Reading a Binder Interface on a Nucleotidyltransferase Domain, One Edit at a Time

The target is the polymerase beta nucleotidyltransferase domain-containing protein from Actinomycetes, and the binder is a small helical protein of 92 residues. Every structure and every outcome below is computed, and no experiment stands behind any of them.

Target sequence: MYRPLSELMSVSFGPVPVLTDALAGLEGVERAYIYGSWAARYNGEPGLPPADVDVLVVGAPDADAIFDLAEEASRRLRREVNVHRVSAAAWEARTDDPFLTSVRGRPLVRLNLDLEAQ

Starting binder sequence: SEEEKRRRREREEKIREAKKKLKAILAATGMEEFFDPSELVKLVKEVFEELGLSEEDIRLFKRLFYRYTGEVNSAEDLVEIVLDDMIKAANQ

The predicted pose of the binder on its target:
């Protein structure tokens, strides 16, 4: 009984709080979302347990800082954390980008960065 | 040193082979029309591991990948640019 569950981190160490804390300390981040299968499961869509956590960061943060954040978050969550950075202009515009169109068309979990910025 | 040059050349050959494999896979699957960044990273990791490239090479790919996402919207072009830069980074 203790073996299967002892490595399971509590809700306090799940993707939302870990990523919110990490991103709130990063300059240039305007908004952030979890998307993909993790967000779909979080919003109640059935499916396989997500293997990774997909994060969309809107703004102009430093690319190396985003890489470091993704590596640290992956270690803490024991899951691959994939981060895609997009400019605010690209995210707000109706674009020809099929990837961003797909992201908008599916469940998103917005990370509340405003509390950390205060 | 001669040993360092040999290791560097072997690494470059593996990266060039990885590029060929990745481009072939992207063409065969038709993934050029839908670029999903996380799926591309997974594919690159699998190919690098198959060819014996290191975890440090995978991390370098990811670091360079983050620098080019948003500027390059083709999976094939991104693979080309990032892997070429990996070779250049080793030759500073």
């Amino acid at each position: 009984m203790y073996r299967p569950l002892s490595e399971l981190m509590s809700v306090s160490f799940g993707p939302v709080p870990v990523l919110t804390d990490a991103l709130a300390g990063l300059e240039g981040v305007e908004r952030a979302y979890i998307y993909g299968s993790w967000a779909a499961r979080y919003n109640g869509e059935p499916g396989l347990p997500p293997a990774d956590v997909d994060v969309l960061v809107v703004g102009a943060p430093d690319a190396d800082a985003i890489f470091d954040l993704a590596e640290e978050a992956s270690r803490r969550l024991r899951r691959e954390v994939n981060v895609h950075r997009v400019s605010a202009a690209a995210w707000e515009a109706r674009t020809d980008d099929p990837f961003l169109t797909s992201v908008r068309g599916r469940p998103l979990v917005r990370l509340n960065l405003d509390l950390e910025a205060q | 040193s001669e040993e360092e040059k040999r290791r560097r050349r072997e690494r470059e050959e593996k990266i060039r082979e990885a590029k060929k494999k990745l481009k072939a896979i992207l063409a065969a699957t038709g993934m050029e029309e839908f670029f999903d960044p996380s799926e591309l990273v997974k594919l690159v990791k699998e190919v690098f591991e198959e060819l014996g490239l290191s975890e440090e090479d995978i991390r370098l790919f990811k670091r360079l990948f983050y620098r080019y996402t948003g500027e390059v919207n083709s999976a094939e072009d991104l693979v080309e640019i990032v892997l070429d830069d990996m070779i250049k980074a080793a030759n500073q």

The site poses a mixed chemical problem. The target offers greasy surface at Ile66, Phe67, Val83, Pro98 and Phe99, but sets it among acidic residues: Asp52, Asp54, Asp64, Glu71 and Glu80. Arg85 adds a positive charge at one edge. A binder has to cover the nonpolar patches while answering the charges around them.

The starting binder is modelled with Phe34 and Pro37 against the Phe99 region. Its Lys42, Lys62, Arg63 and Arg67 face acidic target residues, and Tyr66 lies in the middle of helix 3. This design is the first baseline. Each candidate changes the current baseline, and p.Tyr66Arg means that binder Tyr66 becomes Arg. Try to guess each answer before reading on.

1. What happens if the binder takes p.Phe35Glu + p.Lys42Tyr + p.Tyr66Arg, in the loop, helix 2 and helix 3? The result is a large predicted loss, so the baseline stays. In it, Phe35 lightly touches target Phe99, Lys42 forms a salt bridge with Asp52, and Tyr66 packs on Ile66, Phe67 and Val83 while its backbone hydrogen-bonds to Arg85. The candidate has no reliable modelled placement, so its new contacts are unknown. One likely factor is Arg66, which brings a positive charge to nonpolar surface near Arg85.

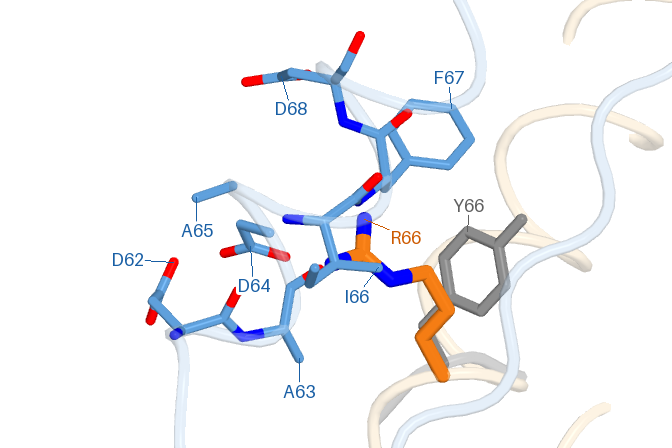
Binder edit p.Tyr66Arg laid onto the earlier design's pose, with the old side chain gray, the new one orange and target residues including Ile66 and Phe67 blue. These views use one predicted model apiece and draw its polar contacts as dashes; the text follows the consensus of the predictions, so the two can differ.

2. Can helix 3 trade a charge for an aromatic ring, with p.Glu33Gln + p.Arg63Tyr? Predicted affinity decreases sharply, and the baseline is unchanged. There, Glu33 only grazes target Pro98, while Arg63 forms salt bridges with Asp64 and Asp68 and packs on Phe67. The model cannot place the candidate with confidence. Tyrosine could still offer a ring to Phe67, but it has no positive charge for the two aspartates, which may be what hurts.

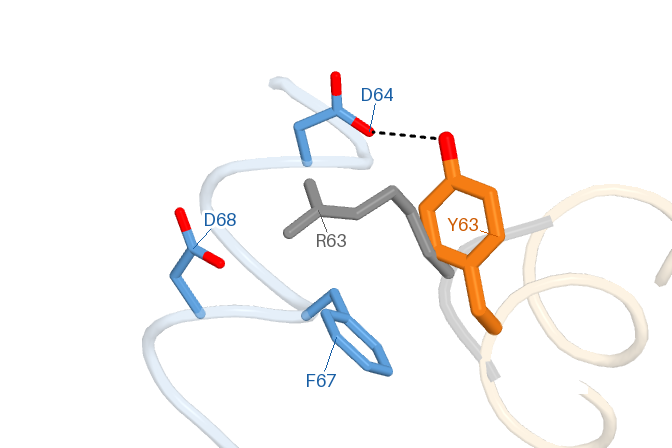
Binder edit p.Arg63Tyr beside target Asp64, Phe67 and Asp68.

3. Would p.Lys42Gln + p.Arg63Phe + p.Gly70Thr, one edit in helix 2 and two in helix 3, suit the site? It brings another large predicted loss, and none of the three is kept. The baseline's Lys42 pairs with target Asp52 and its Arg63 with Asp64 and Asp68, while Gly70 has no steady contact. No trustworthy pose shows what replaces them. The candidate gives up two positive charges facing acidic residues, a plausible reason for the drop, though the edits cannot be separated.

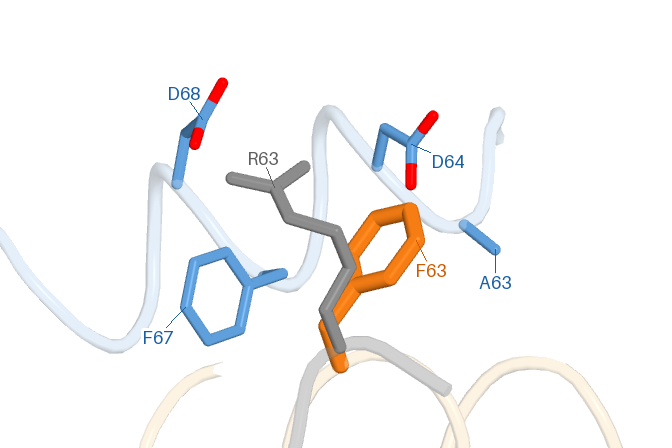
Binder edit p.Arg63Phe laid onto the earlier design's pose, near target Asp64, Phe67 and Asp68.

4. How does the binder fare with p.Phe34Leu + p.Phe35Ser in the loop and p.Lys62Pro in helix 3? Predicted affinity falls by a large margin, so the baseline carries on. In that baseline, Phe34 packs on target Pro98, Phe99 and Ser102, Phe35 brushes Phe99, and Lys62 packs on Phe67 while bridging to Glu80. The candidate's own contacts cannot be read, for want of a dependable pose. Proline at 62 has no charge to offer Glu80, which may contribute.

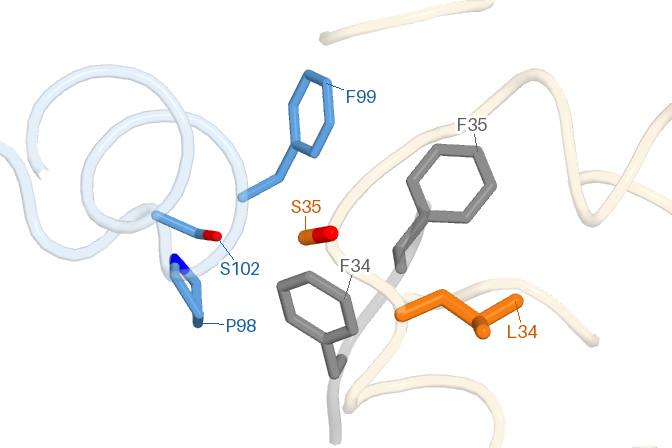
Binder edits p.Phe34Leu and p.Phe35Ser laid onto the earlier design's pose, near target Pro98, Phe99 and Ser102.

5. What if helix 3 takes p.Tyr66Gln + p.Gly70Ala? This is a predicted gain, and both edits enter the baseline. Tyr66 packed on target Ile66, Phe67 and Val83. Gln66 packs on Ala63, Ile66 and Phe67, and its side chain now hydrogen-bonds to the backbone of Val83. The backbone hydrogen bond from position 66 to Arg85 survives. Ala70 adds only a faint touch on Arg85. Glutamine's polar but uncharged side chain probably suits this mixed spot, although the pair was tried together.

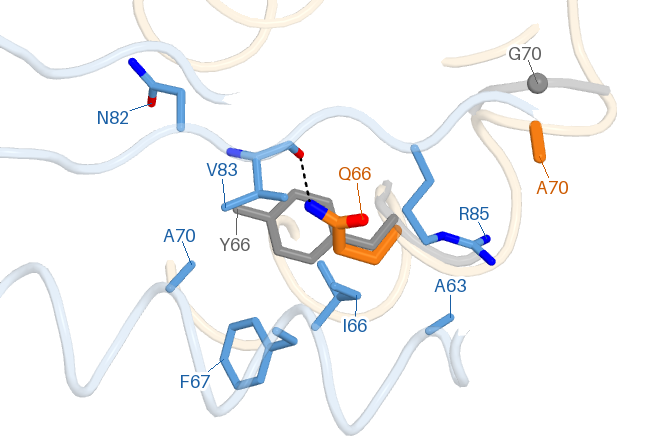
Binder edits p.Tyr66Gln and p.Gly70Ala, near target Ile66, Phe67, Val83 and Arg85.

6. Can the interface absorb four edits, p.Pro37Ile + p.Ser38Gln in helix 2 and p.Gln66Gly + p.Thr69Gln in helix 3? The prediction is a large loss, and the baseline holds. Its Pro37 packs on target His84 and Phe99, Ser38 hydrogen-bonds to Asp54 and packs on Asn82, Gln66 makes the contacts just described, and Thr69 only grazes His84. The candidate's placement is too uncertain to compare. Glycine has no side chain with which to replace glutamine's contacts, a probable part of the problem.

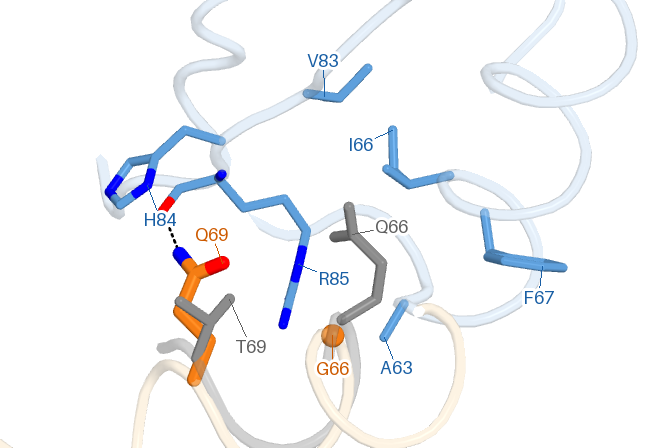
Binder edits p.Gln66Gly and p.Thr69Gln, near target Phe67, Val83, His84 and Arg85.

7. Do two modest swaps matter, p.Asp36Asn in the loop and p.Thr69Ser in helix 3? Predicted affinity stays about the same, and neither edit is adopted. Residue 36 packs on target Phe99 both before and after, and residue 69 keeps its slight touch on His84. The new side chains are close in size to the old ones, which fits the flat result.

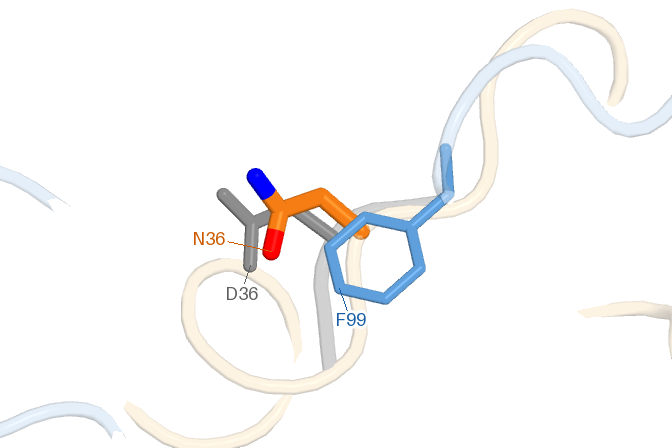
Binder edit p.Asp36Asn beside target Phe99.

8. What comes of p.Phe34Asn in the loop, p.Ser38Pro + p.Glu49Arg in helix 2 and p.Thr69Ser in helix 3? Together they give a predicted gain, and all four join the baseline. Not every contact improves. Position 34 shrinks from packing on target Pro98, Phe99 and Ser102 to a light touch on Pro98, and residue 69 loses its faint contact with His84. Residue 49 meets no target residue either way. Pro38 gives up the hydrogen bond to Asp54 and the packing on Asn82, but packs on His84 and Phe99. A nonpolar side chain beside Phe99 may help, though the credit cannot be divided.

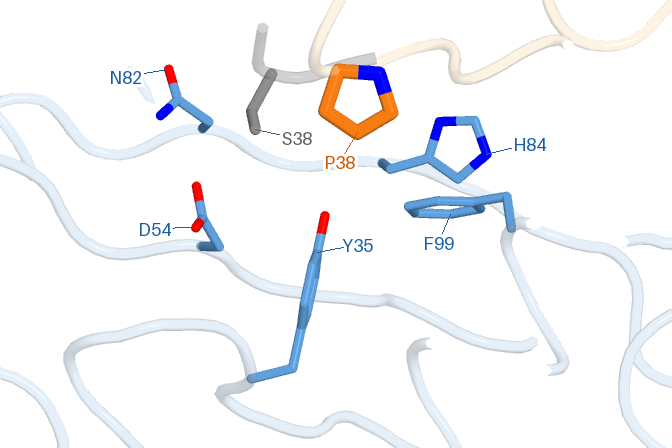
Binder edit p.Ser38Pro, near target Asp54, Asn82, His84 and Phe99.

9. Could a longer, charged side chain serve at position 66, in p.Pro37Gln + p.Gln66Arg? Predicted affinity decreases heavily, and the baseline remains. In it, Pro37 packs on target His84 and Phe99. Gln66 packs on Ala63, its side chain hydrogen-bonds to the Val83 backbone, and its own backbone bonds to Arg85. The candidate settles into no convincing pose. A positive charge at 66 would sit near the like-charged Arg85, a possible cause, but the Pro37 edit may matter too.

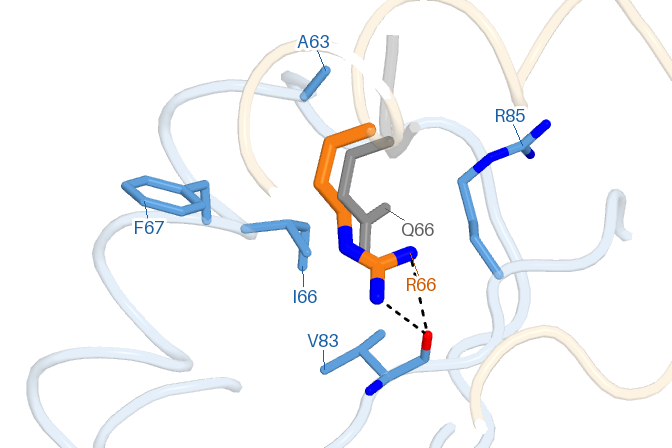
Binder edit p.Gln66Arg, near target Ala63, Phe67, Val83 and Arg85.

10. What does p.Val44Thr do alone, in helix 2 and away from the target? It yields a predicted gain and becomes part of the baseline. Neither Val44 nor Thr44 has a steady target contact. The one recorded change is elsewhere: binder Arg67 now packs on target Ala63. Because this edit stands alone, the gain belongs to it, but the contacts do not really explain how it arises.

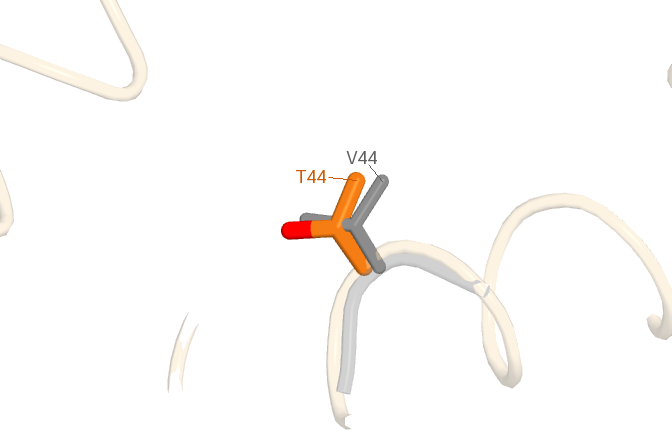
Binder edit p.Val44Thr, with no target residue close enough to be drawn.

11. Does helix 3 benefit from p.Ser69Ala + p.Ala70Arg? The answer is a predicted loss, a plain one, and the baseline keeps Ser69 and Ala70. Ser69 had a slight touch on target His84, which Ala69 lacks. Ala70 barely met Arg85, whereas Arg70 packs on it. That is more contact, but it places two positive charges close together, and their repulsion is a reasonable suspect.

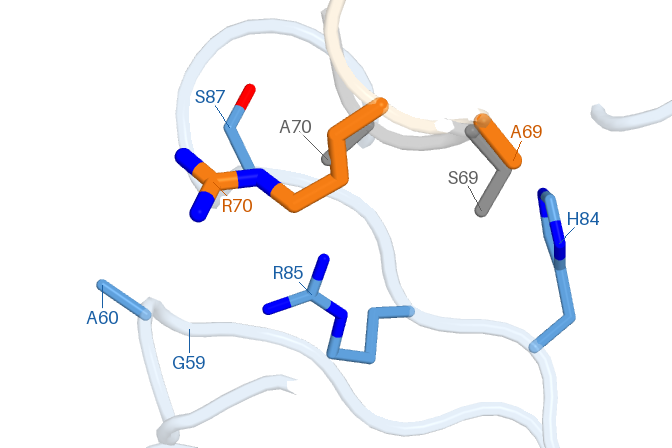
Binder edits p.Ser69Ala and p.Ala70Arg, near target His84 and Arg85.

12. What if position 70 becomes greasy instead, in p.Phe35His + p.Lys45Met + p.Ala70Leu? Predicted affinity again decreases, to a plain degree, and no edit is kept. Some contacts grow: Leu70 packs on target Arg85 and Val86, His35 packs on Pro98, and Gln66 gains a hydrogen bond to Arg85. Others go: Met45 cannot keep the salt bridge Lys45 made with Glu80, and Lys62 loses its bridge to Glu71. The lost charge pairing may outweigh the added packing.

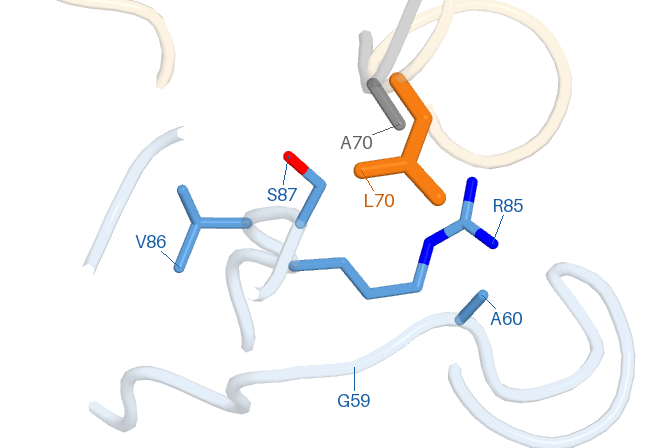
Binder edit p.Ala70Leu, near target Arg85 and Val86.

13. How does the site respond to p.Phe35Met + p.Asp36Phe in the loop and p.Arg63Glu + p.Ser69Glu in helix 3? There is a large predicted loss, and the baseline is untouched. It has Phe35 lightly on target Pro98 and Phe99, Asp36 packed on Phe99, Arg63 bridging to Asp64 and Asp68 and packed on Phe67, and Ser69 grazing His84. The candidate's pose is not dependable. Glu63 would turn an attraction to two aspartates into a repulsion, a likely contributor among four edits.

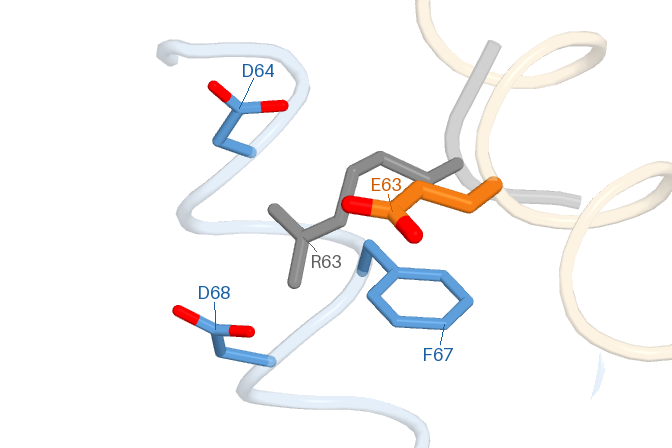
Binder edit p.Arg63Glu, near target Asp64, Phe67 and Asp68.

14. Is a small side chain enough at position 66, in p.Pro37Leu + p.Gln66Ala? Predicted affinity drops steeply, and both original residues stay. Pro37 had packed on target His84 and Phe99, while the Gln66 side chain bonded to the Val83 backbone and packed on Ala63. No firm pose reveals the new arrangement. Alanine's side chain cannot form a hydrogen bond, which may account for some of the loss. The change at 37 clouds the picture.

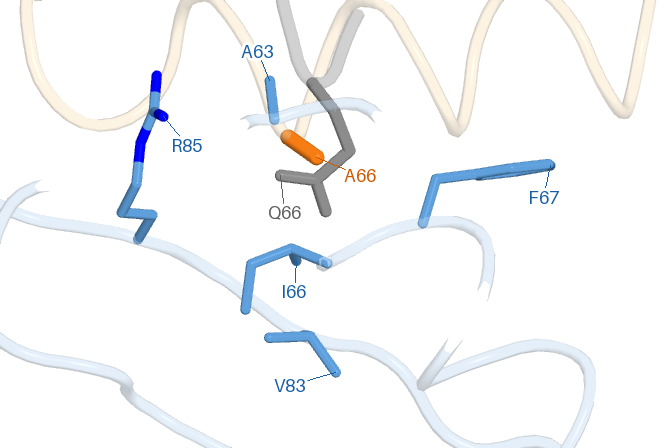
Binder edit p.Gln66Ala, near target Ala63, Phe67, Val83 and Arg85.

15. What follows from p.Asp36Asn in the loop, p.Leu64Ile in helix 3 and p.Ala90Ile in helix 4? A predicted gain follows, and all three edits are carried forward. Asn36 packs on target Phe99 just as Asp36 did, and residues 64 and 90 have no steady target contact before or after. Elsewhere, Gln66 gains packing on Ile66 and a hydrogen bond to Arg85, while Pro38 loses its packing on His84. The stronger contacts at Gln66 fit the gain, but which edit brings them about is unclear.

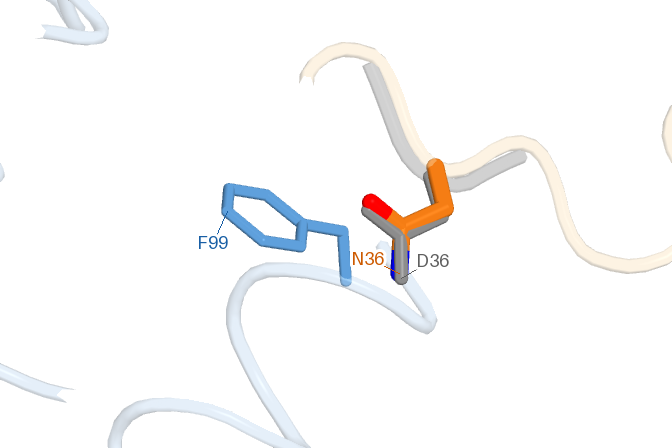
Binder edit p.Asp36Asn beside target Phe99.

16. Do p.Arg11Met in helix 1 and p.Phe48Leu in helix 2 register at all? Predicted affinity is essentially level, and the baseline does not change. Neither position steadily contacts the target with the old or the new residue. Pro38 regains packing on target His84, yet that brings no clear benefit here.

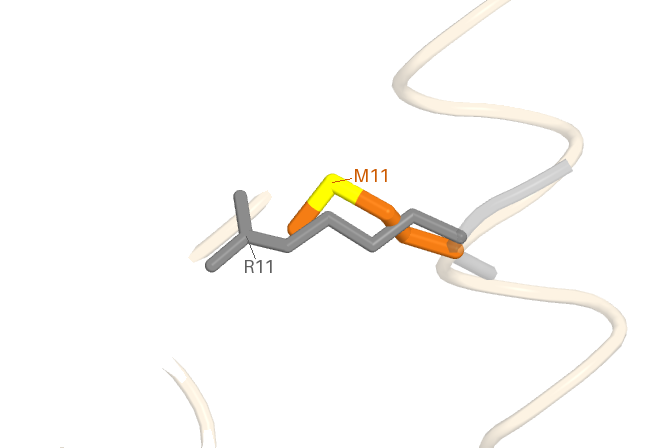
Binder edit p.Arg11Met, with no target residue close enough to be drawn.

17. And p.Glu46Gln in helix 2 with p.Ile87Val in helix 4? The prediction barely moves, and the edits are not adopted. Both positions lack steady target contacts before and after. Each swap also roughly preserves size, which agrees with the quiet result.

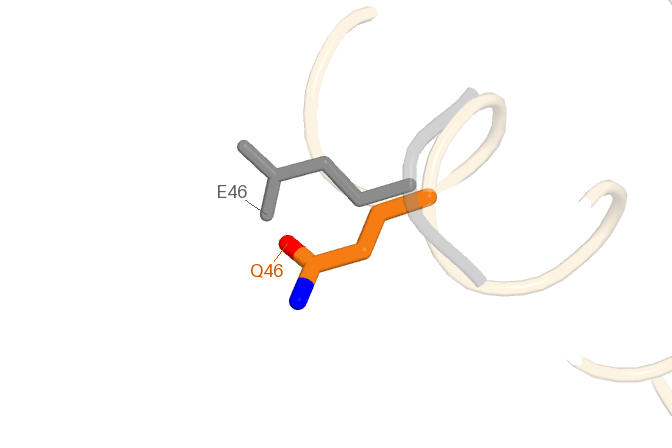
Binder edit p.Glu46Gln, with no target residue close enough to be drawn.

18. Can the binder spare some charge, with p.Glu33Asp in the loop, p.Lys42Met in helix 2 and p.Arg63Gln in helix 3? Predicted affinity decreases by a large amount, so the baseline stands. This time the contacts can be read. Gln63 still packs on target Phe67 but loses the salt bridges to Asp64 and Asp68, and Lys62 loses its bridge to Glu71. Asp33 no longer touches Pro98, and residue 42 has no steady contact in either version. Packing on Phe67 remains while charge pairing disappears, so the missing charge is the likelier culprit.

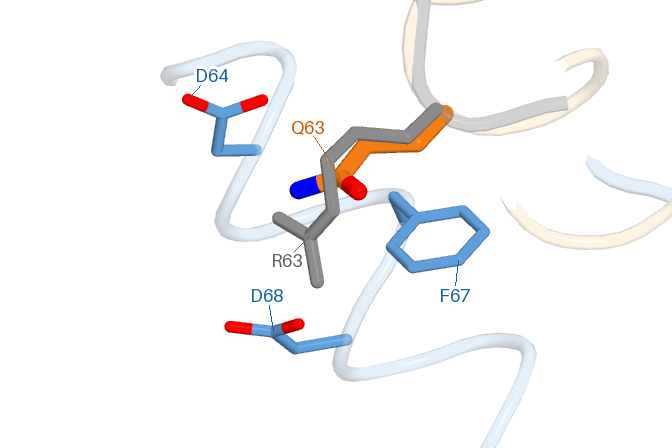
Binder edit p.Arg63Gln, near target Asp64, Phe67 and Asp68.

19. What do p.Glu2Ser in helix 1 and p.Val41Gly in helix 2 bring? They bring a predicted gain, and both are accepted. Neither residue steadily meets the target before or after. Nearby, though, Lys42 now forms salt bridges with target Asp52 and Asp54, and Pro38 packs on His84 again. Those contacts match the gain, but they do not show which edit is responsible.

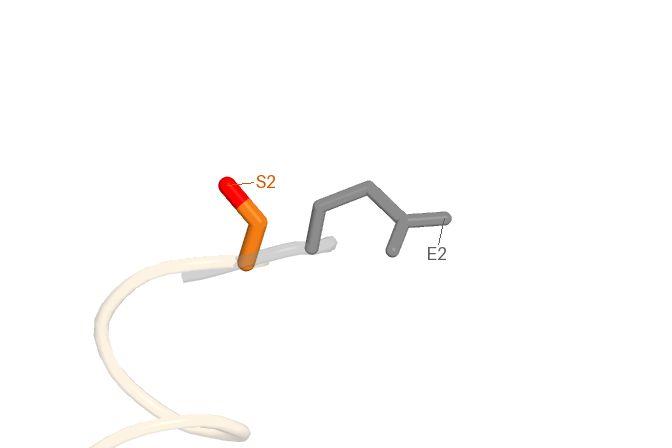
Binder edit p.Glu2Ser, with no target residue close enough to be drawn.

This last baseline is the overall best, with a predicted affinity far above that of the starting design.

Final binder sequence: SSEEKRRRREREEKIREAKKKLKAILAATGMEENFNPPELGKLTKEVFRELGLSEEDIRLFKRIFQRYSAEVNSAEDLVEIVLDDMIKAINQ

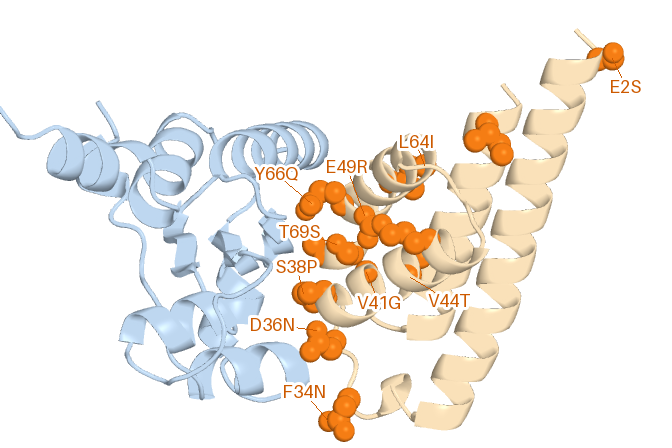
The whole final complex, with the target pale blue, the binder pale orange and the side chains that differ from the start shown as orange spheres.

What does this target want from a binder? The predictions favor positive charge facing its acidic residues. In the final model, Lys42 pairs with Asp52 and Asp54, Lys45 with Glu80, Lys62 with Glu71 and Glu80, and Arg67 with Asp64. Arg63 is also worth keeping. Tyr, Phe, Glu and Gln there all coincide with large predicted losses, though always alongside other edits. Its final listed contact is packing on Phe67, while earlier baselines also show it bridging to Asp64 and Asp68.

At position 66, the predictions favor a neutral side chain that can both pack and hydrogen-bond. Gln arrives with a gain, whereas Arg, Gly and Ala arrive with large losses, again in company. Near Phe99, compact residues at 36, 37 and 38 serve the final model well: Asn, Pro and Pro. Every replacement of Pro37 came with a change at Gln66, so its own weight is unknown.

Small Ala70 beside Arg85 also looks preferable. Thr, Arg and Leu there all appear in losing combinations. What to avoid, then, is extra positive charge near Arg85, negative charge facing Asp64 and Asp68, and the loss of lysines or arginines that answer the acidic rim. Positions away from the interface still deserve testing, since Val44Thr alone gives a predicted gain that its contacts do not explain.